The target was an amino acid-binding protein from Bacillota, possibly a single domain of it: MLKQLSVLIENKKGSLAEVTSMLKDKDINIRAIAAFDTPDYGILRLIVDVPERAKDALEECGYGVVLTDVIAVELEDEKGALNGILTVLEEEDLQIEYIYSFVIRNHASPLMILKVNDLDQAISILGDNKIKVANRNDIHK

The starting design was a 70-residue minibinder: GIKVEVESVEDNGKYVEVWLSAVHEDDDGEEEDFDMFIMARNPGFTEEELEKFVQDNMDAFEAFIENYVN

A model of the two together, with the target as the first chain:
């Protein structure tokens, strides 16, 4: 399991850049970045190399921040494997809240972040289907 | 800097997804492709709202992907 930053931001121009610029100024590497939950108030989702330090830094700047448990999954290809994972998890009645990817270079096998309603069950189902759950070392190498 | 484009935005009824793409050509003329996606459960955003959010914040996405170029 990985720790995701969940940062409360306003849905207005520049809000995302303020957060990402502050983390860059603190020498914190952003590994993945994700979507908002609602049109009126946003949650910026980030995977960073030092999540506890990033949370402290953002809170010092006045942001509301939560660390959220998520899992990382290795895909064999970009689009076909995504649909396969969605099918496998939904057949077992897991509720997928959101998915986002790391940067995919030259169509390489991507890593993706998965948020579901039951992380332990998701890990078990993925293992039974021979889908690799990445660990912290796989992400930050 | 690198230019990031919205490749697609789709609403499949359960989820709204966006794909972003960029291409960087090095000094030797070799191209490198960068992609990323975000998919969230409906009704978080409509297609129009998600695309607008991405376009309004494209500078941040471009800066994020540019770190992978260097």
């Amino acid at each position: 399991m990985l720790k995701q930053l969940s940062v409360l931001i306003e849905n207005k121009k520049g809000s995302l850049a303020e957060v990402t610029s502050m983390l860059k100024d603190k020498d914190i590497n952003i590994r993945a970045i994700a979507a908002f939950d609602t049109p009126d108030y946003g949650i910026l989702r980030l995977i960073v190399d030092v999540p506890e330090r990033a949370k402290d830094a953002l809170e010092e700047c006045g942001y509301g921040v939560v660390l959220t448990d998520v899992i990382a999954v290795e895909l064999e290809d970009e689009k076909g494997a995504l649909n396969g994972i969605l099918t496998v998890l939904e057949e077992e009645d897991l509720q997928i809240e959101y998915i986002y990817s790391f940067v995919i270079r030259n169509h390489a096998s991507p890593l993706m972040i998965l948020k579901v309603n039951d992380l332990d069950q998701a890990i078990s189902i993925l293992g039974d289907n021979k889908i690799k759950v990445a660990n912290r070392n796989d992400i930050h190498k | 800097g690198i230019k990031v484009e919205v490749e697609s935005v789709e609403d499949n009824g359960k989820y709204v997804e966006v794909w972003l793409s960029a291409v960087h050509e090095d000094d030797d003329g070799e191209e490198e492709d960068f992609d990323m996606f975000i998919m969230a459960r409906n009704p978080g955003f409509t297609e129009e709202e998600l695309e607008k959010f991405v376009q309004d914040n494209m500078d941040a996405f471009e800066a994020f992907i540019e770190n992978y170029v260097n």

Nothing here was measured: all structures and outcomes were computed predictions.

In the starting model, the binder's third strand paired through its backbone with the target segment from Glu97 to Asn106. From that strand, binder Phe37 and Met39 reached a hydrophobic patch that included target Leu82, Leu86 and Ile99. The binder's helix covered a second surface, around target Leu16 and Ile30 to Phe36. Binder Lys14 and Glu32 added salt bridges to target Glu90 and Arg105, respectively. Each round made one or more substitutions in the best binder so far, called the template, and was compared with it.

Round 1 tried Ile38→Gln + Phe61→Val, and predicted affinity was severely compromised. Binder Ile38 had rested against target Ala34, Ala35 and Tyr100, and binder Phe61 against target Leu16 and Ile33. The variant could not be placed reliably, so there were no new contacts to examine. Making one hydrophobic side chain polar and shrinking another plausibly cost packing, though the two effects could not be separated.

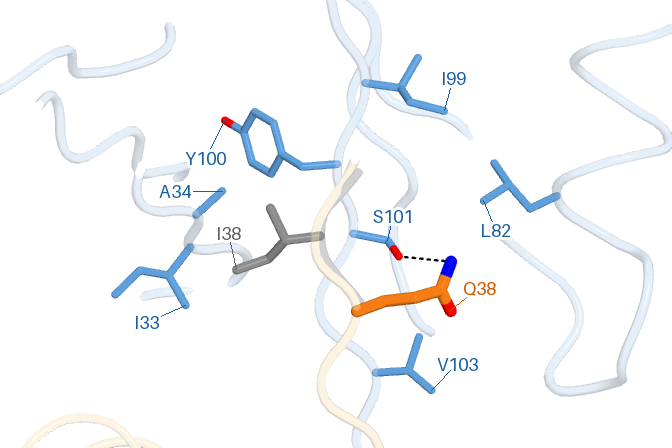
Ile38→Gln, with the old side chain in gray, the new one in orange and target residues, including Ala34 and Tyr100, in blue. The close-ups each come from a single predicted structure, whose polar contacts are dashed; the text follows the consensus of the predictions, so the two can differ.

Under Lys14→Arg + Phe37→Leu in round 2, interaction with the target was predicted to be disfavoured. No dependable pose emerged. Arginine could in principle have kept the salt bridge to target Glu90, so suspicion fell on the leucine, which offered less surface than phenylalanine to target Leu82, Ile99 and Met112. Neither substitution was tested alone.

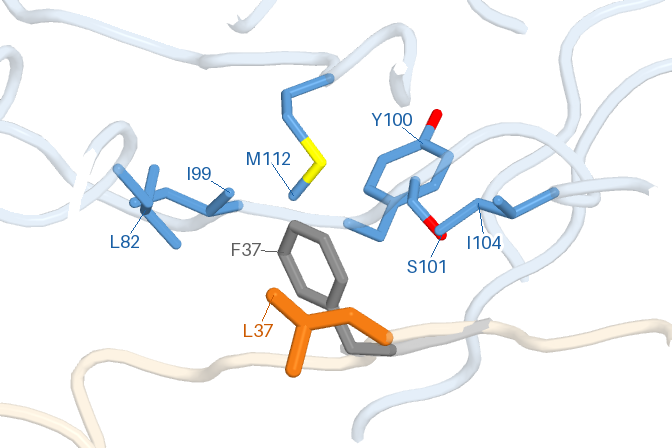
Phe37→Leu among target Leu82, Ile99, Tyr100, Ser101 and Met112.

According to the structural model, Asn67→His in round 3 decreased binding. The asparagine, near the end of the binder's helix, had only grazed target Lys24, and the histidine variant had no clear placement. So slight a starting contact did not explain the loss.

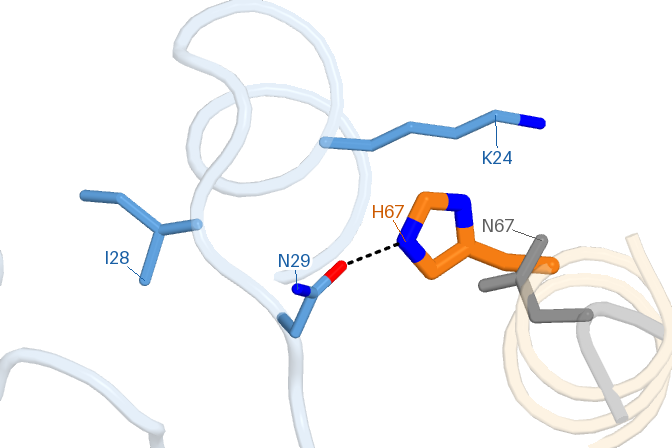
Asn67→His near target Lys24, Ile28 and Asn29.

For Asp33→Leu + Ile38→Val + Phe45→Tyr in round 4, predicted affinity fell sharply. The pose was again too uncertain to read. On the binder's third strand, leucine could not supply the side-chain hydrogen bond that Asp33 had made to target His107, and valine shortened a side chain that had touched target Ala34, Ala35 and Tyr100. Tyrosine added a hydroxyl to a loop residue lying against target Phe36. Any of these could have contributed, and the starting design remained the template.

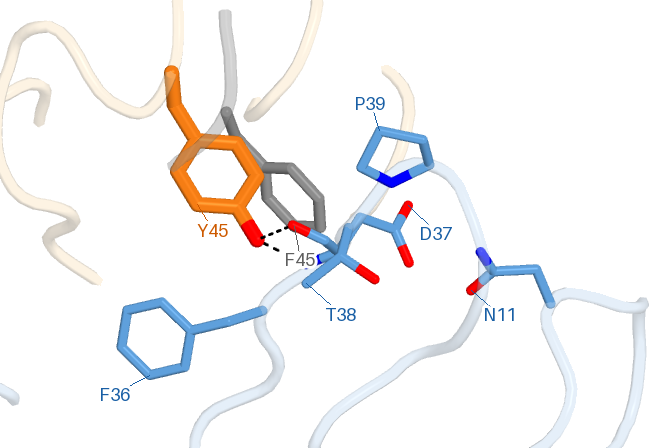
Phe45→Tyr beside target Phe36, Asp37 and Pro39.

With Asn57→Gln in round 5, the modelled interaction was strongly favoured. On the binder's helix, asparagine had leaned on target Leu16, whereas glutamine, one methylene longer, hydrogen-bonded to the backbone of target Ala35. The pose also shifted: binder Asp33 changed its backbone partner from target Asn106 to Arg105, and binder Glu32 lost its salt bridge to that arginine. The longer amide probably helped anchor the new arrangement, so the gain may have reflected more than the hydrogen bond itself. This variant became the template.

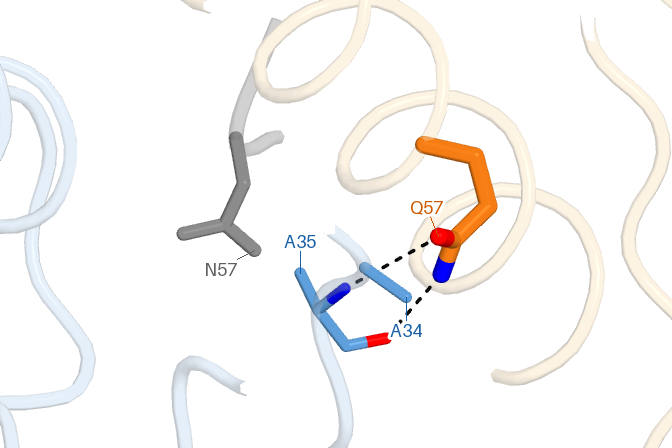
Asn57→Gln by target Ala34 and Ala35, with the old binder laid onto the new pose.

In round 6, the model indicated that Ala40→Val + Phe61→Met increased binding. On the binder's third strand, Ala40 had scarcely reached target Phe36, while valine packed against it. Binder Phe61 had come to face target Phe102 in the shifted pose, and methionine kept that contact. Nearby, binder Phe34 gained contact with target Phe102, and binder Arg41 a hydrogen bond to the backbone of target Ile96. Valine suits strands and may have filled a gap, but the gain belonged to the pair, and both were carried forward.

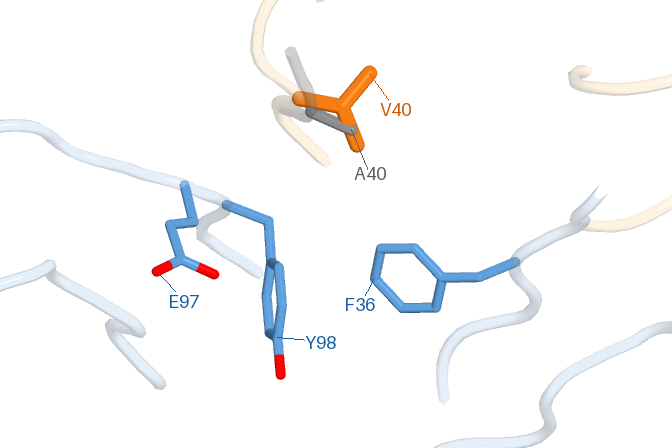
Ala40→Val next to target Phe36, Glu97 and Tyr98.

Round 7 tried Glu32→Phe + Arg41→Ile + Asn67→Met, and expected affinity was compromised. Binder Phe32 found no lasting partner. Binder Ile41 kept the backbone pairing with target Glu97 but could not reproduce arginine's hydrogen bond to the backbone of target Ile96. Likewise, binder Met67 reached target Ile30 but gave up a hydrogen bond to the backbone of target Thr20. Binder Val40 also came away from target Phe36. The added hydrophobic contact apparently did not repay these losses.

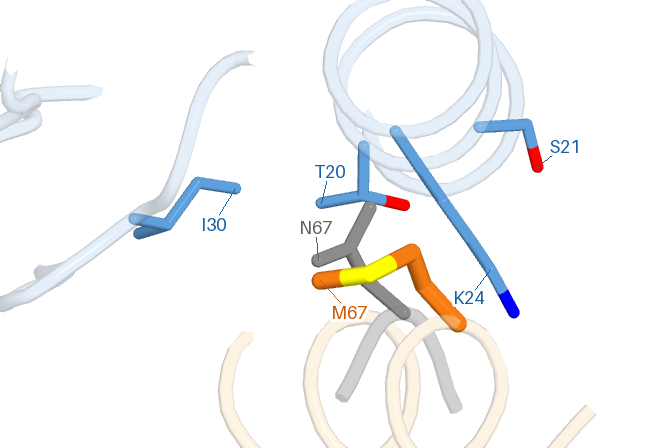
Asn67→Met with target Thr20, Lys24 and Ile30.

Under Gln57→Phe in round 8, the computed interaction was disfavoured. The ring lay against target Ala34 and new packing appeared elsewhere, including binder Phe53 on target Phe36, but the hydrogen bond to the backbone of target Ala35 was gone. This single substitution suggested that a polar partner for that backbone was worth more than hydrophobic bulk.

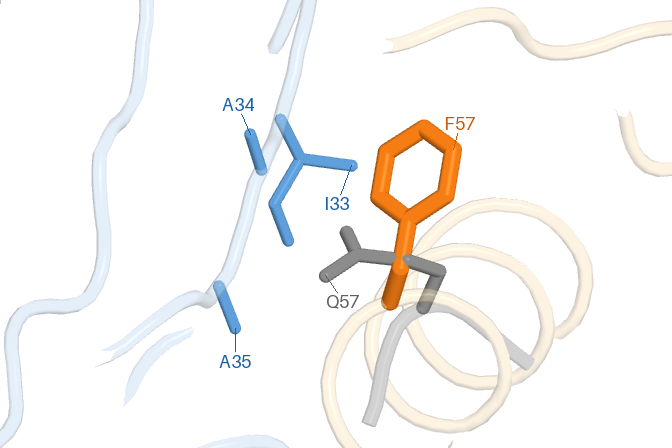
Gln57→Phe alongside target Ile33, Ala34 and Ala35.

According to the model, Lys52→Arg in round 9 left binding essentially unaffected. Both side chains formed a salt bridge from the binder's helix to target Asp37. Arginine added a hydrogen bond to target Asn11 and avoided lysine's close approach to target Lys12, while binder Asn67 lost its packing against target Thr20. Either positive residue seemed to serve, and the template kept lysine.

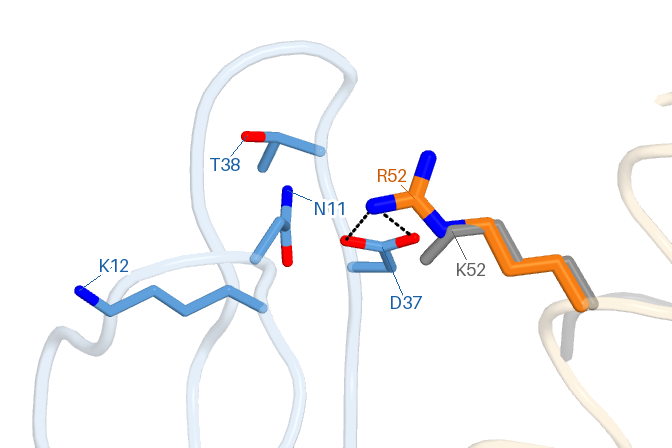
Lys52→Arg near target Asn11, Lys12 and Asp37.

For Ala60→Leu + Ala63→Ser in round 10, predicted affinity was reduced. On the binder's helix, Ala60 had touched only target Ile33, whereas leucine also reached target Leu16, Ala34 and Ala35. Serine kept alanine's contact with target Leu16. However, binder Arg41 lost its backbone pairing with target Glu97, and binder Gln57 its packing against target Ala35. Leucine may have wedged the surfaces apart, or serine may have been a poor match for its nonpolar neighbour.

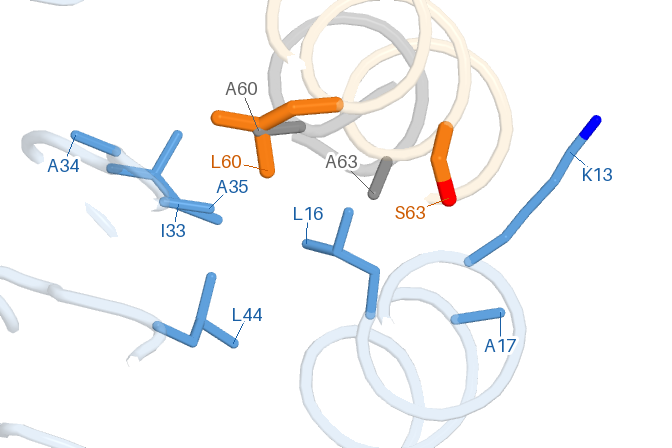
Ala60→Leu + Ala63→Ser facing target Leu16, Ile33, Ala34 and Ala35.

With Glu17→Asp + Tyr68→Asn in round 11, interaction was predicted to be disfavoured. Binder position 17, on the second strand, had no persistent target contact in either form. At the end of the binder's helix, Tyr68 had lain against target Ile104, while asparagine merely brushed target Ile30. Loss of the aromatic packing was the likelier cause, and a new salt bridge from binder Asp33 to target Arg105 did not rescue the variant.

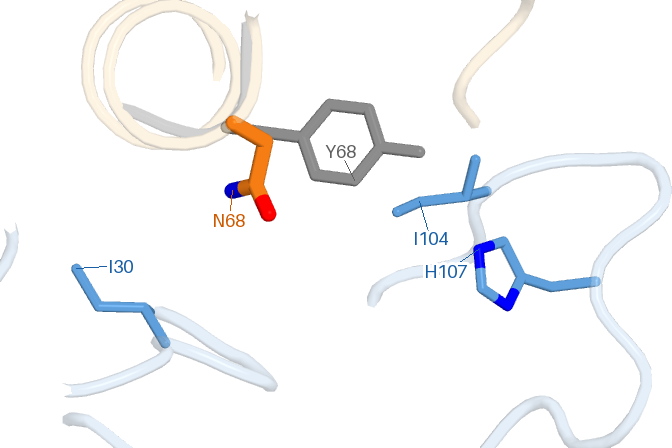
Tyr68→Asn with target Ile30, Ile104 and His107.

In round 12, Asp35→Gly left modelled binding about the same. Aspartate's packing and salt bridge with target Arg105 disappeared, but the backbone hydrogen bond to target Val103 survived, and binder Phe37 gained contact with target Tyr100 and Ser101. At this strand position the backbone seemed to matter more than the side chain. The template kept aspartate.

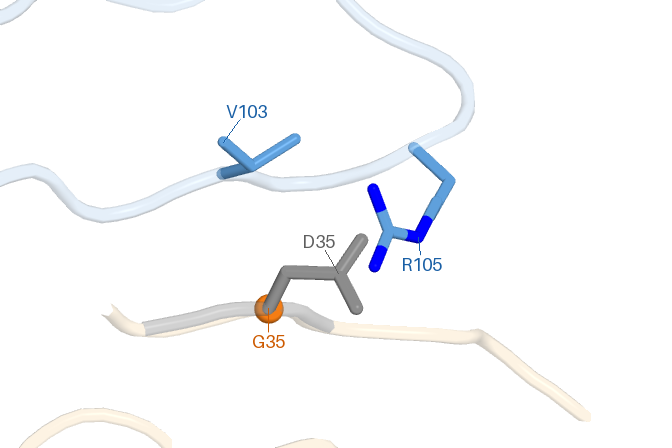
Asp35→Gly beside target Val103 and Arg105.

Round 13 tried Asp33→Glu + Phe64→Ala + Asn67→His, and predicted affinity improved. Binder Glu33 kept the backbone pairing with target Arg105 and added a salt bridge to it. Binder Ala64 still touched target Ile33 and Phe102 but gave up phenylalanine's contacts with target Ile30 and Arg31. Binder His67 spread beyond target Thr20 and Lys24 to Leu23, Asn29 and Ile30, and hydrogen-bonded to the target backbone at Ile28 instead of Thr20.

Histidine alone had fared worse in round 3, so its surroundings appeared to matter. The smaller residue one helical turn away may have made room for it, although the pose had also shifted since then and the glutamate could have supplied the gain. All three substitutions entered the template.

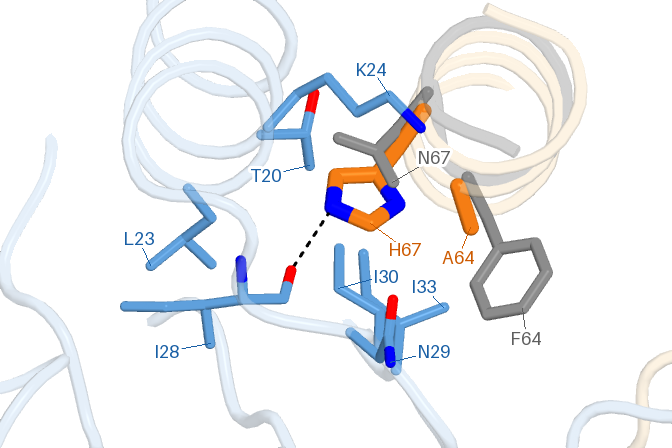
Phe64→Ala + Asn67→His among target Thr20, Leu23, Lys24, Ile28, Ile30 and Ile33.

Under Tyr15→Phe in round 14, the predicted interaction was largely unaffected. Without its hydroxyl, this residue on the binder's second strand lost its hydrogen bond and packing with target Glu90, but the ring stayed on target Ile96. The hydrogen bond thus looked dispensable. Tyrosine remained in the template.

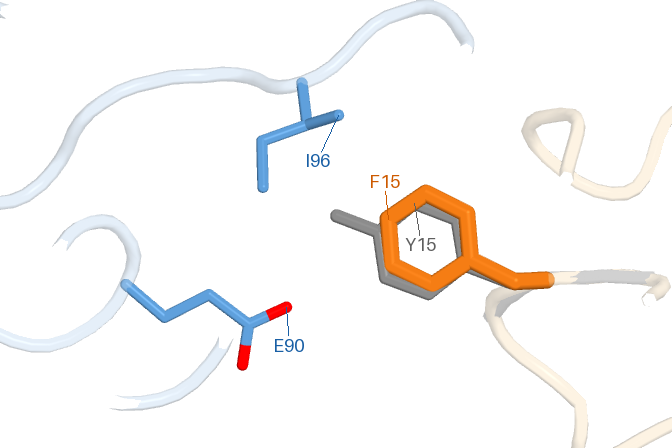
Tyr15→Phe next to target Glu90 and Ile96.

According to the model, Glu32→Asp in round 15 made no appreciable difference to binding. Glutamate, on the binder's third strand, had only skimmed target Ile104, and the shorter aspartate made no consistent contact. Binder Asp35 lost its packing against target Arg105 at no evident cost, in line with round 12. The template was unchanged.

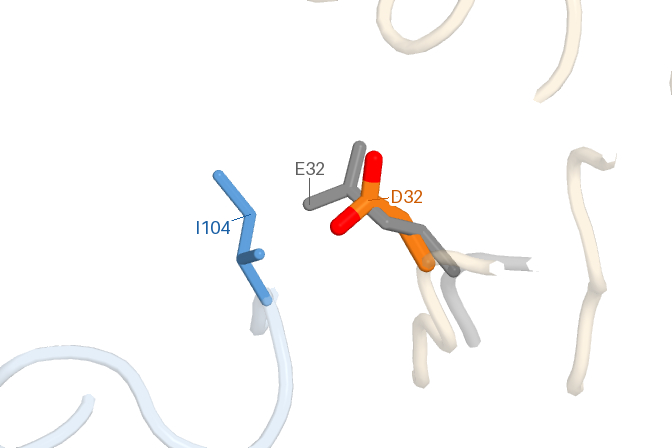
Glu32→Asp near target Ile104.

For Phe53→Lys + Gln57→Leu + Glu62→Arg in round 16, all on the binder's helix, predicted affinity was compromised. Lysine replaced a marginal contact with a hydrogen bond to the backbone of target Asp37. Leucine, however, could not hydrogen-bond to target Ala35, and reversing the charge at binder position 62 removed a salt bridge to target Lys13. The bridge from binder Lys52 to target Asp37 also went. The result agreed with round 8 on the value of glutamine, though the lost charge pairs may have contributed too.

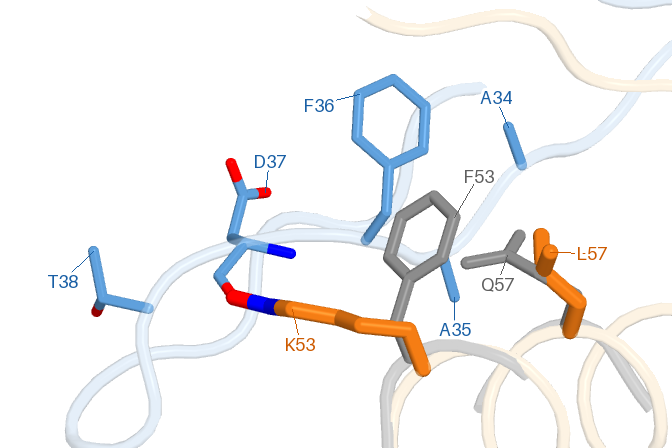
Phe53→Lys + Gln57→Leu along target Ala34, Ala35, Phe36 and Asp37.

With Lys14→Glu + His67→Tyr in round 17, the modelled interaction was disfavoured. In the binder's loop, glutamate turned a salt bridge with target Glu90 into a close pair of negative charges. Tyrosine gained hydrogen bonding to target Asn29 but lost histidine's packing against target Thr20 and Leu23, and binder Met36 came away from target Ile33. Charge repulsion and a poorer fit of the larger ring were both plausible causes, and neither substitution was kept.

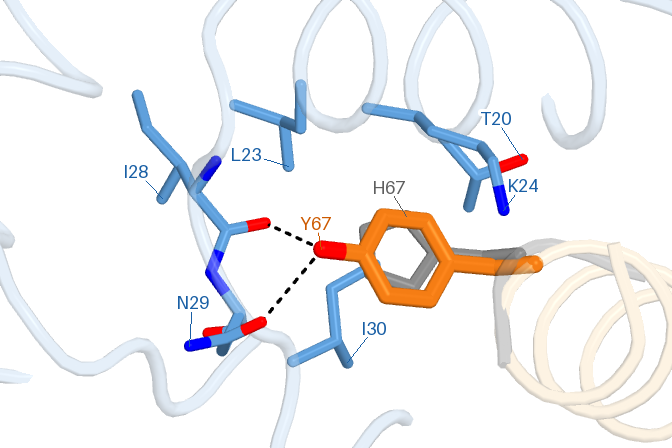
His67→Tyr among target Thr20, Leu23, Lys24, Asn29 and Ile30.

The best design overall was the template from round 13: GIKVEVESVEDNGKYVEVWLSAVHEDDDGEEEEFDMFIMVRNPGFTEEELEKFVQDQMDAMEAAIEHYVN

It carried Asp33→Glu + Ala40→Val + Asn57→Gln + Phe61→Met + Phe64→Ala + Asn67→His. Its interface was modelled with confidence, and its predicted binding was far better than that of the starting design.

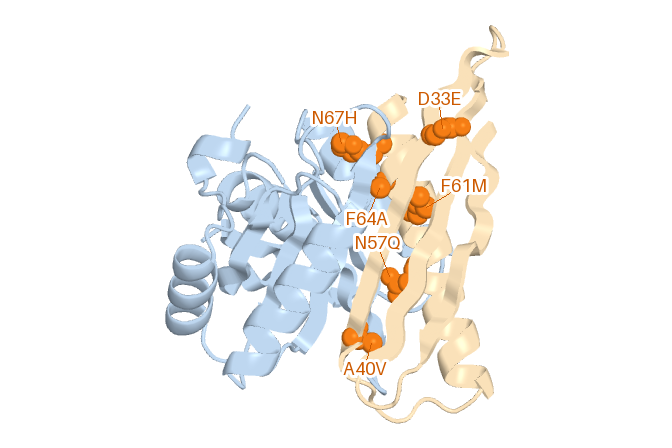
The whole final complex, with the target in pale blue, the binder in pale orange and the side chains that differ from the start as orange spheres.

The predictions favoured a binder that paired a strand with the target backbone from Glu97 to Arg105 and laid a helix over the adjoining surface. On the strand, that meant hydrophobic side chains at binder positions 37 and 39 for target Leu82, Leu86 and Ile99, and at 38 and 40 for target Phe36, with a hydrogen-bond donor at 41. On the helix, the clearest preference was glutamine at 57, reaching the backbone of target Ala35. Evidence from combined substitutions supported alanine at binder position 60, methionine at 61, an aromatic ring at 68, and histidine at 67 together with alanine at 64. The favoured charges were positive at binder positions 14 and 52, opposite target Glu90 and Asp37, and negative at 33 and 62, opposite target Arg105 and Lys13. Binder positions 15, 32, 35 and 52 tolerated the single substitutions tried. The predictions argued against shrinking the strand's hydrophobic side chains, crowding the helix at position 60, reversing paired charges, and trading hydrogen bonds to the target's backbone for nonpolar bulk.